Reshaping a nanobody against a DUF6968 domain

A cysteine on one of the target's strands sits amid the site examined here, with a tyrosine and an arginine along the same strand and glutamates nearby. The target is a DUF6968 domain-containing protein from Pseudomonadota, and the binder is a 119-residue nanobody. All structures and binding effects were computed with a model, and none was measured.

Target sequence: MIETPFVDRRFELDGGELIVRFFAPSKAPGGEFQCPYVIGWPEREVRRYACGEDGLQALMLAMRTVHSDLVESDAYKAGRLTWCDQADLDLPPTWGVGPLYDRPPQP

Starting nanobody: QVQLQESGGGLVQAGGSLRLSCAASGTISIYDPMGWYRQAPGKQREWVAGIFGSGRGFYADFVKGRFTISRDNAKNTVFLQMNSLKPEDTAVYYCNRMFTGGDDPDGPWGKGTQVTVSS

Co-folded model of the target and the binder:
Amino acid sequence: MIETPFVDRRFELDGGELIVRFFAPSKAPGGEFQCPYVIGWPEREVRRYACGEDGLQALMLAMRTVHSDLVESDAYKAGRLTWCDQADLDLPPTWGVGPLYDRPPQP
Amino acid sequence: QVQLQESGGGLVQAGGSLRLSCAASGTISIYDPMGWYRQAPGKQREWVAGIFGSGRGFYADFVKGRFTISRDNAKNTVFLQMNSLKPEDTAVYYCNRMFTGGDDPDGPWGKGTQVTVSS
């Protein structure tokens, strides 16, 4: 089955990349929305989905779960996993308020 | 650390009712979607019902109409009202956060609560 990600993010990991891919949320037969995602660890891809009340919540919970999984990883704790060369991964719930957004204007 | 405690199971005659409870503590948010699962001896654990922080429940096809999931967000507690019980409902019942599906997450599981339905 060919899957096209809705959005992705490329993190810096050990001189290479960790790619996390999110797929468009869709309504499951049981009535919940599901947002599939893939964490592309070098040794093993982790393929999961998050459940939400609607597609927006499913997407947010997928990103929040990814954020939690990444910061609990050995790579993150060792300082080997970054986004834009910083430890703040800019994912929910702190999305949009980290150091990237506090930088003063440059002349 | 697993901070889930299931209770309310027991022995009941077919056609009877039971109400299961799940007390959650630690880092599990009362706004997280929650679910009930069950596992009969020699079988794989299977999803039974889920509930969102809004209180909206959703169910596996095999239990629709007989079970009702609910939550008390002030007490961080989830319930499963089981009516019209059948012998095939016999299993250990577990609660947890509604997991991401796909690869089987090694989530924390409680000890569960045994439900036994006699014919």

Numbering runs sequentially along each chain rather than following an antibody scheme. Substitutions are always in the nanobody, and target residues are marked as such. Each variant was built on the best design so far and compared with it.

1. The first variant combined F52Y, S54D, F58L and T100V. In CDR2, F52 had rested against target E32, G52 and E53, S54 had hydrogen-bonded to target E53, and F58 had touched target E32. In CDR3, T100 had met target Y37, R48 and Y49. Predicted affinity fell, and the model could not place the nanobody reliably. An aspartate facing a glutamate may have replaced a hydrogen bond with repulsion.

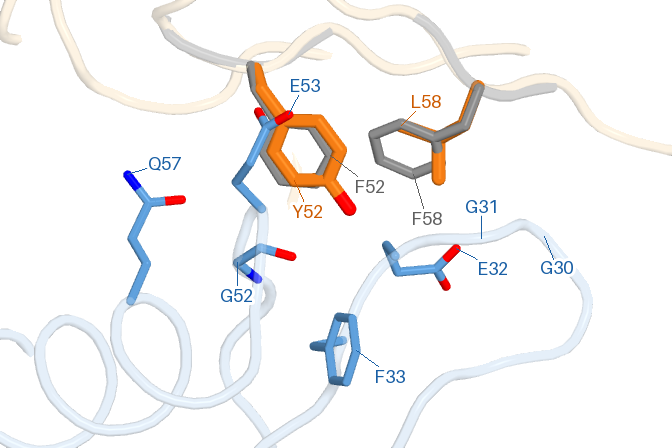
F52Y and F58L overlaid on the earlier pose near target E32, G52 and E53, with old side chains gray, new ones orange and target residues blue. Each close-up shows one of several predicted models, with close polar atoms joined by dashes; the text counts only contacts that most of the models share.

2. F52Y and S54D were next paired with F58Y and G102V, altering the same CDR2 contacts and a CDR3 glycine that grazed target R47 and Y49. This variant came out behind in the prediction, with no dependable pose. Suspicion fell on the two substitutions shared with variant 1, though neither was tested alone.

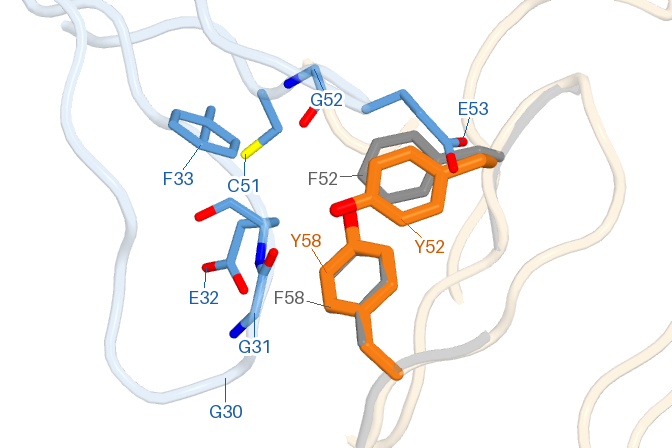
F52Y and F58Y overlaid on the earlier pose near target E32, G52 and E53.

3. D32S and S54G changed two polar contacts: the salt bridge from D32 in CDR1 to target R64, and the hydrogen bond from S54 to target E53. The pair was computed to be unfavorable, and the binding mode became uncertain. Glycine has no hydroxyl to offer and serine no charge, so either loss could have mattered.

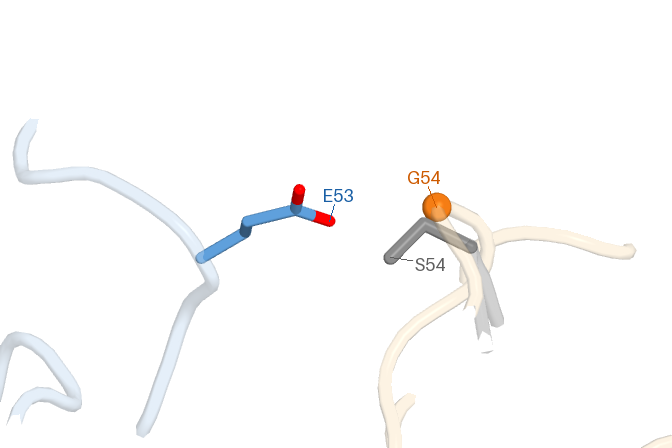
S54G beside target E53.

4. F52K replaced the ring lying over target E32, G52 and E53, while F99V shortened a CDR3 residue that brushed target Y49 and C51. Predicted affinity dropped, and no clear pose emerged. Lysine might seem suited to two glutamates, but a flat ring may cover the exposed backbone around a glycine better.

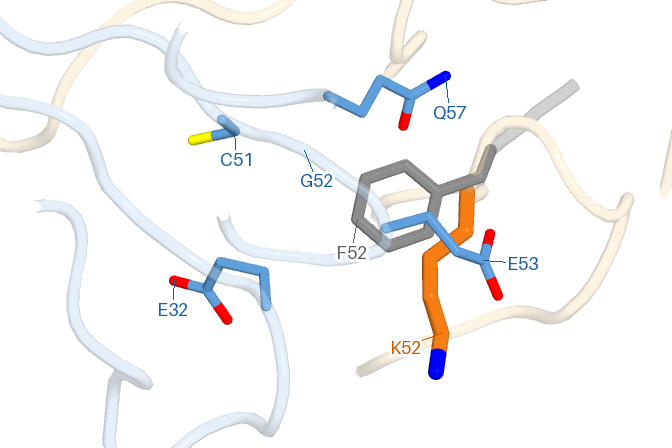
F52K overlaid on the earlier pose near target E32, G52 and E53.

5. D32E, F52T, T100V and G101N came together. The old residues had supplied, respectively, the salt bridge to target R64, the ring over target G52, packing around target R48, and a backbone hydrogen bond with target Y49. The prediction put the variant behind and left its placement unresolved. Every replacement of F52 had now accompanied a loss, though always alongside other substitutions.

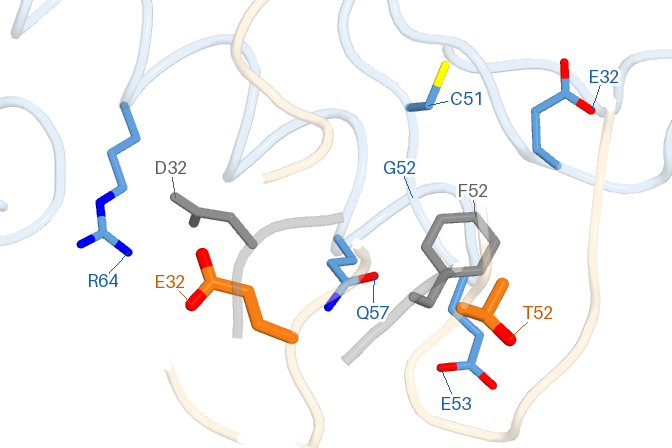
F52T and D32E near target E32, G52, E53 and R64.

6. F58L and G101S altered the residues touching target E32 and bonding to the backbone of target Y49. Predicted affinity was essentially unchanged, so the starting design stayed. In a shifted pose, L58 still met target E32, but S101 had no lasting contact and D103 lost its hold on target R47. A new hydrogen bond from R56 to the backbone of target G31 may have compensated.

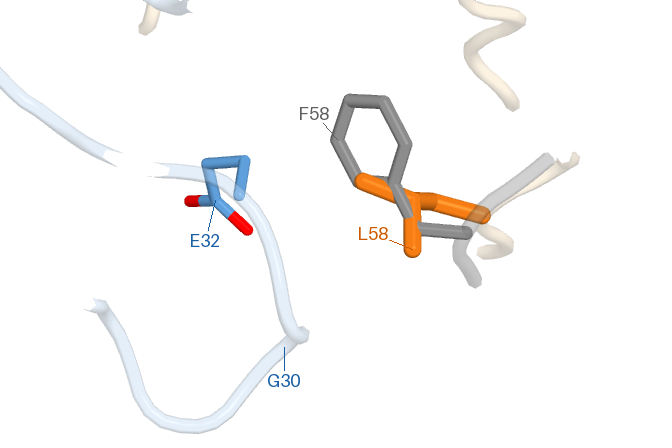
F58L beside target G30 and E32.

7. This variant carried R56G, T100R, G102L and P105N. R56 had formed a salt bridge with target E53, T100 had lain against target Y37, R48 and Y49, G102 had made only glancing contact, and P105 nothing steady. It came out about level in the prediction and was not kept. The pose moved, and L102 settled against target R47, R48 and Y49. That packing perhaps offset the costs: R100 sat near the like charge of target R48, the salt bridges from positions 32 and 56 disappeared, and D103 left target R47.

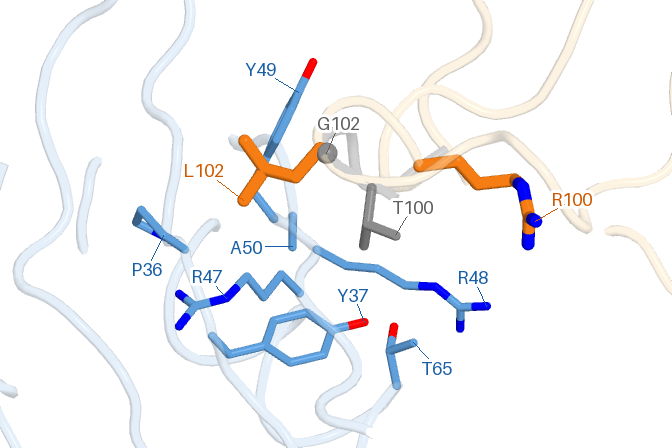
T100R and G102L near target Y37, R47, R48 and Y49.

8. P33T changed a CDR1 proline resting on target L61, and F58I changed the ring against target E32. Predicted affinity rose, making this the best design so far. The nanobody shifted, and T33 hydrogen-bonded to the backbone of target C51, while I58 only skimmed target E32. Threonine can donate a hydrogen bond where proline cannot, a plausible source of the gain, although the two substitutions were not separated.

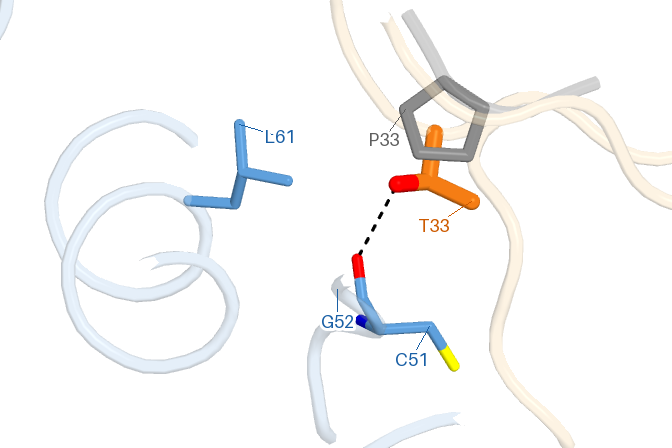
P33T near target C51, G52 and L61.

9. M98Y and G101M enlarged two CDR3 residues. M98 had nestled against target E32 and C51, whereas G101 had no steady partner in the shifted pose. The combination was computed to be unfavorable and gave no trustworthy pose. Flexible methionine may fit beside the cysteine more easily than a rigid ring, or position 101 may have lacked room.

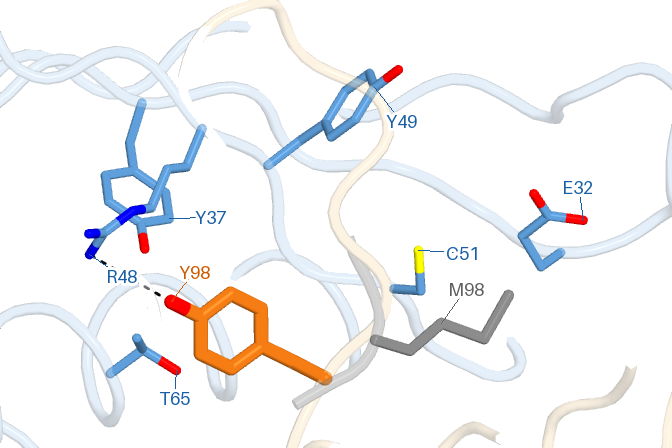
M98Y near target E32, Y49 and C51.

10. I28F, M98S, G101F and D103N followed. Of the old residues, M98 had lain against target E32 and C51, D103 had grazed target R47, and the others had made no regular contact. Predicted affinity declined, and the model did not settle on a complex. As in variant 9, methionine was lost and bulk was added at 101, so those explanations remained entangled.

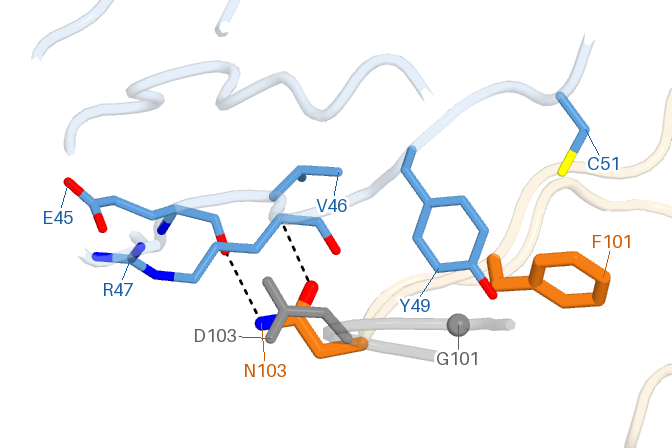
D103N and G101F near target R47, Y49 and C51.

11. Y31N, D32N, F99I and D103R spanned CDR1 and CDR3. Y31 had lacked a steady partner, D32 had paired with target R64, F99 had leaned on target Y49, and D103 had brushed target R47. The variant came out ahead in the prediction, and all four substitutions were carried forward. I99 lay against target R48 and formed a backbone-to-backbone hydrogen bond with target Y49. Both asparagines lightly touched target L61, N31 also grazed target R64, and R103 found no partner. Isoleucine favors an extended backbone, which may have helped CDR3 pair with the target strand. The salt bridge to target R64 was evidently dispensable here.

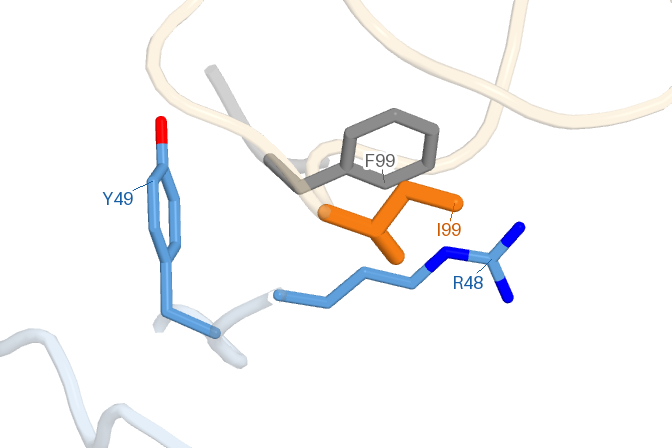
F99I beside target R48 and Y49.

12. I58N made a residue that now rested on target E32 polar, and G102F put a ring where glycine had no consistent contact. Predicted affinity fell sharply, with no reliable pose. Position 58 may need a nonpolar side chain against the glutamate's carbon stem. Crowding at 102 was also possible, although leucine had been tolerated there in variant 7.

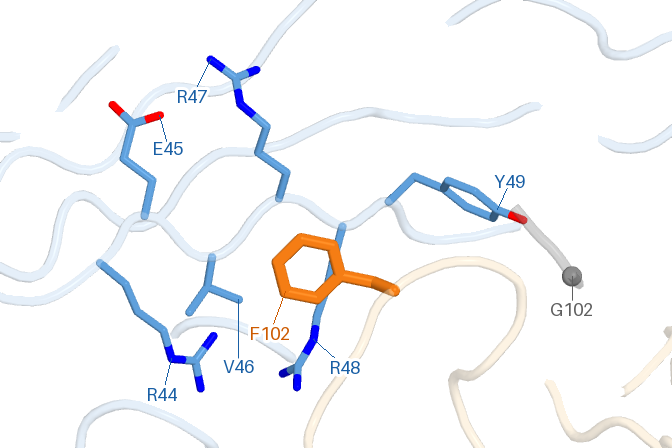
G102F overlaid on the earlier pose near target R47, R48 and Y49.

13. T27Y enlarged a CDR1 residue that just reached target E72, and G53P replaced a CDR2 glycine with no stable contact. The pair was computed to be strongly favorable and became the best design so far. Y27 lay against E72 on a target helix, P53 fitted against target Q57 and Y101, and the backbone of G107 gained a hydrogen bond to target R48. Both substitutions added contact surface, and proline probably also stiffened its loop, but their shares of the gain could not be separated.

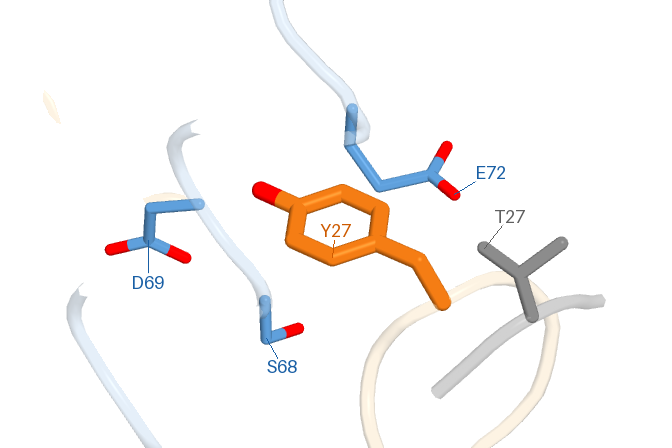
T27Y near target S68, D69 and E72, with the old binder overlaid on the new pose.

14. N31Y and I99F restored two starting residues. By now N31 hydrogen-bonded to the backbone of target T94 and D102 and sat against target Y101 and D102, while I99 still held target R48 and Y49. The variant came out far behind in the prediction. Y31 rested on target R64 instead, and F99 only brushed target Y49, though R97 gained contact with target T65. Losing hydrogen bonds to the target backbone at both positions was the likely cost.

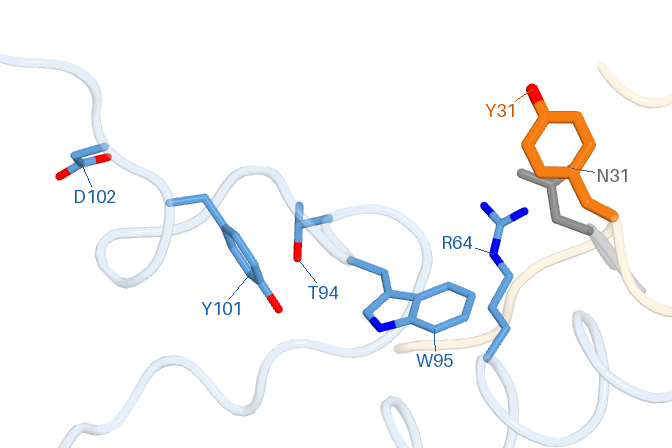
N31Y near target R64, T94, Y101 and D102.

15. Y27T, N31Y, R56S and M98S touched all three loops. The old residues had provided packing on target E72, bonds to target T94 and D102, the salt bridge to target E53, and packing on target E32 and C51. Predicted affinity fell steeply, and the pose became uncertain. With so much altered at once, no single cause could be assigned.

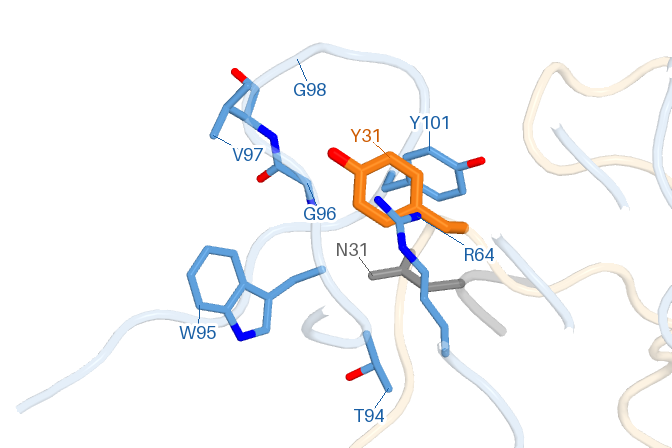
N31Y overlaid on the earlier pose near target R64, T94, W95 and Y101.

16. T33V, P53L, R56N and R97S formed another variant. T33 had bonded to the backbone of target C51, P53 had met target Q57 and Y101, and R56 had paired with target E53. R97 had paired with target D69 while lying near the positive target R48. The set was computed to be highly unfavorable, with no convincing pose. Valine keeps threonine's shape but lacks its hydroxyl, and the two lost arginine charges may have compounded the damage.

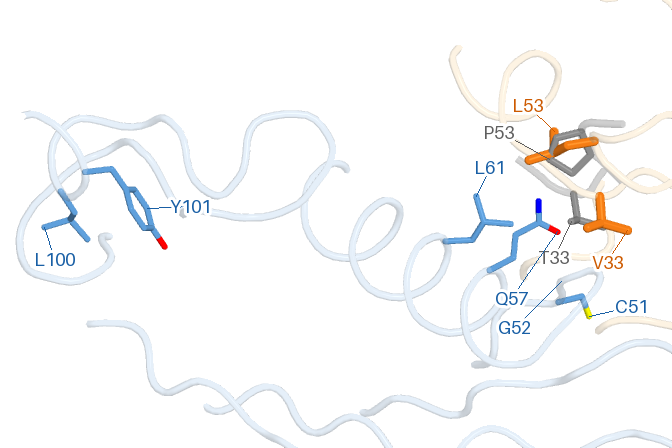
T33V and P53L near target C51, Q57 and Y101.

17. N31Y, N32Y, P53G and R56S were combined. N31 had bonded to target T94 and D102, N32 had bonded to target T65, P53 had lain against target Q57 and Y101, and R56 had paired with target E53. The prediction placed this variant far behind. Y31 moved onto target G96 and V97, while Y32 lay against target R64 and T65 and bonded to the former's backbone. G53 made no steady contact, and S56 kept only a hydrogen bond to target E53. The new aromatic contacts apparently could not replace what was lost.

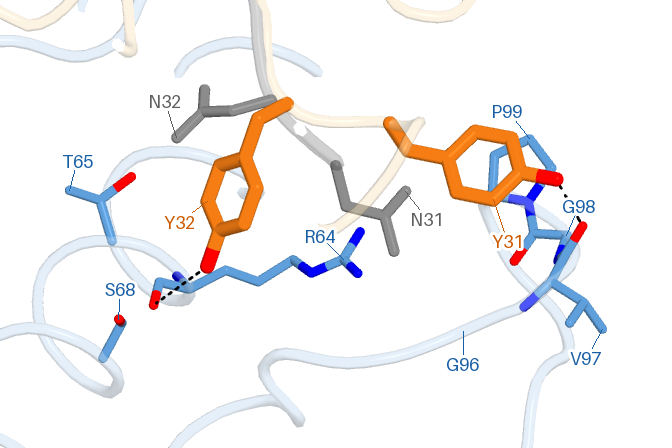
N31Y and N32Y near target R64, T65, G96 and V97.

The best design overall was variant 13, carrying T27Y, Y31N, D32N, P33T, G53P, F58I, F99I and D103R. Its predicted affinity was far above the starting nanobody's, and its interface was modelled with confidence.

Final nanobody: QVQLQESGGGLVQAGGSLRLSCAASGYISINNTMGWYRQAPGKQREWVAGIFPSGRGIYADFVKGRFTISRDNAKNTVFLQMNSLKPEDTAVYYCNRMITGGRDPDGPWGKGTQVTVSS

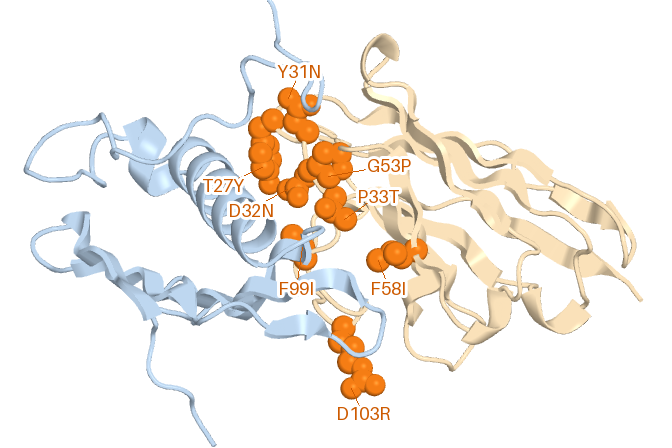
The whole final complex, with the target pale blue, the nanobody pale orange and side chains that differ from the start as orange spheres.

In CDR1, the predictions favor small hydrogen-bonding side chains: N31 for the backbone of target T94 and D102, N32 for target T65, and T33 for the backbone of target C51, with an aromatic Y27 reaching target E72. In CDR2, they favor F52 over target G52, a compact P53 against target Q57 and Y101, and a nonpolar residue at 58 beside target E32, while S54 and R56 offer target E53 a hydroxyl and a positive charge. In CDR3, they favor M98 against target C51 and I99 against target R48, with the backbone of residues 99 to 101 bonding to target Y49. Salt bridges from R97, D104 and D106 to target D69, R48 and R44, respectively, complete the interface.

Because substitutions always came in groups, the cautions are inferences. The predictions argue against replacing F52 or M98, putting an acid at 54 opposite target E53, adding bulk at 101, or returning to tyrosine at 31 once asparagine has engaged the target's backbone.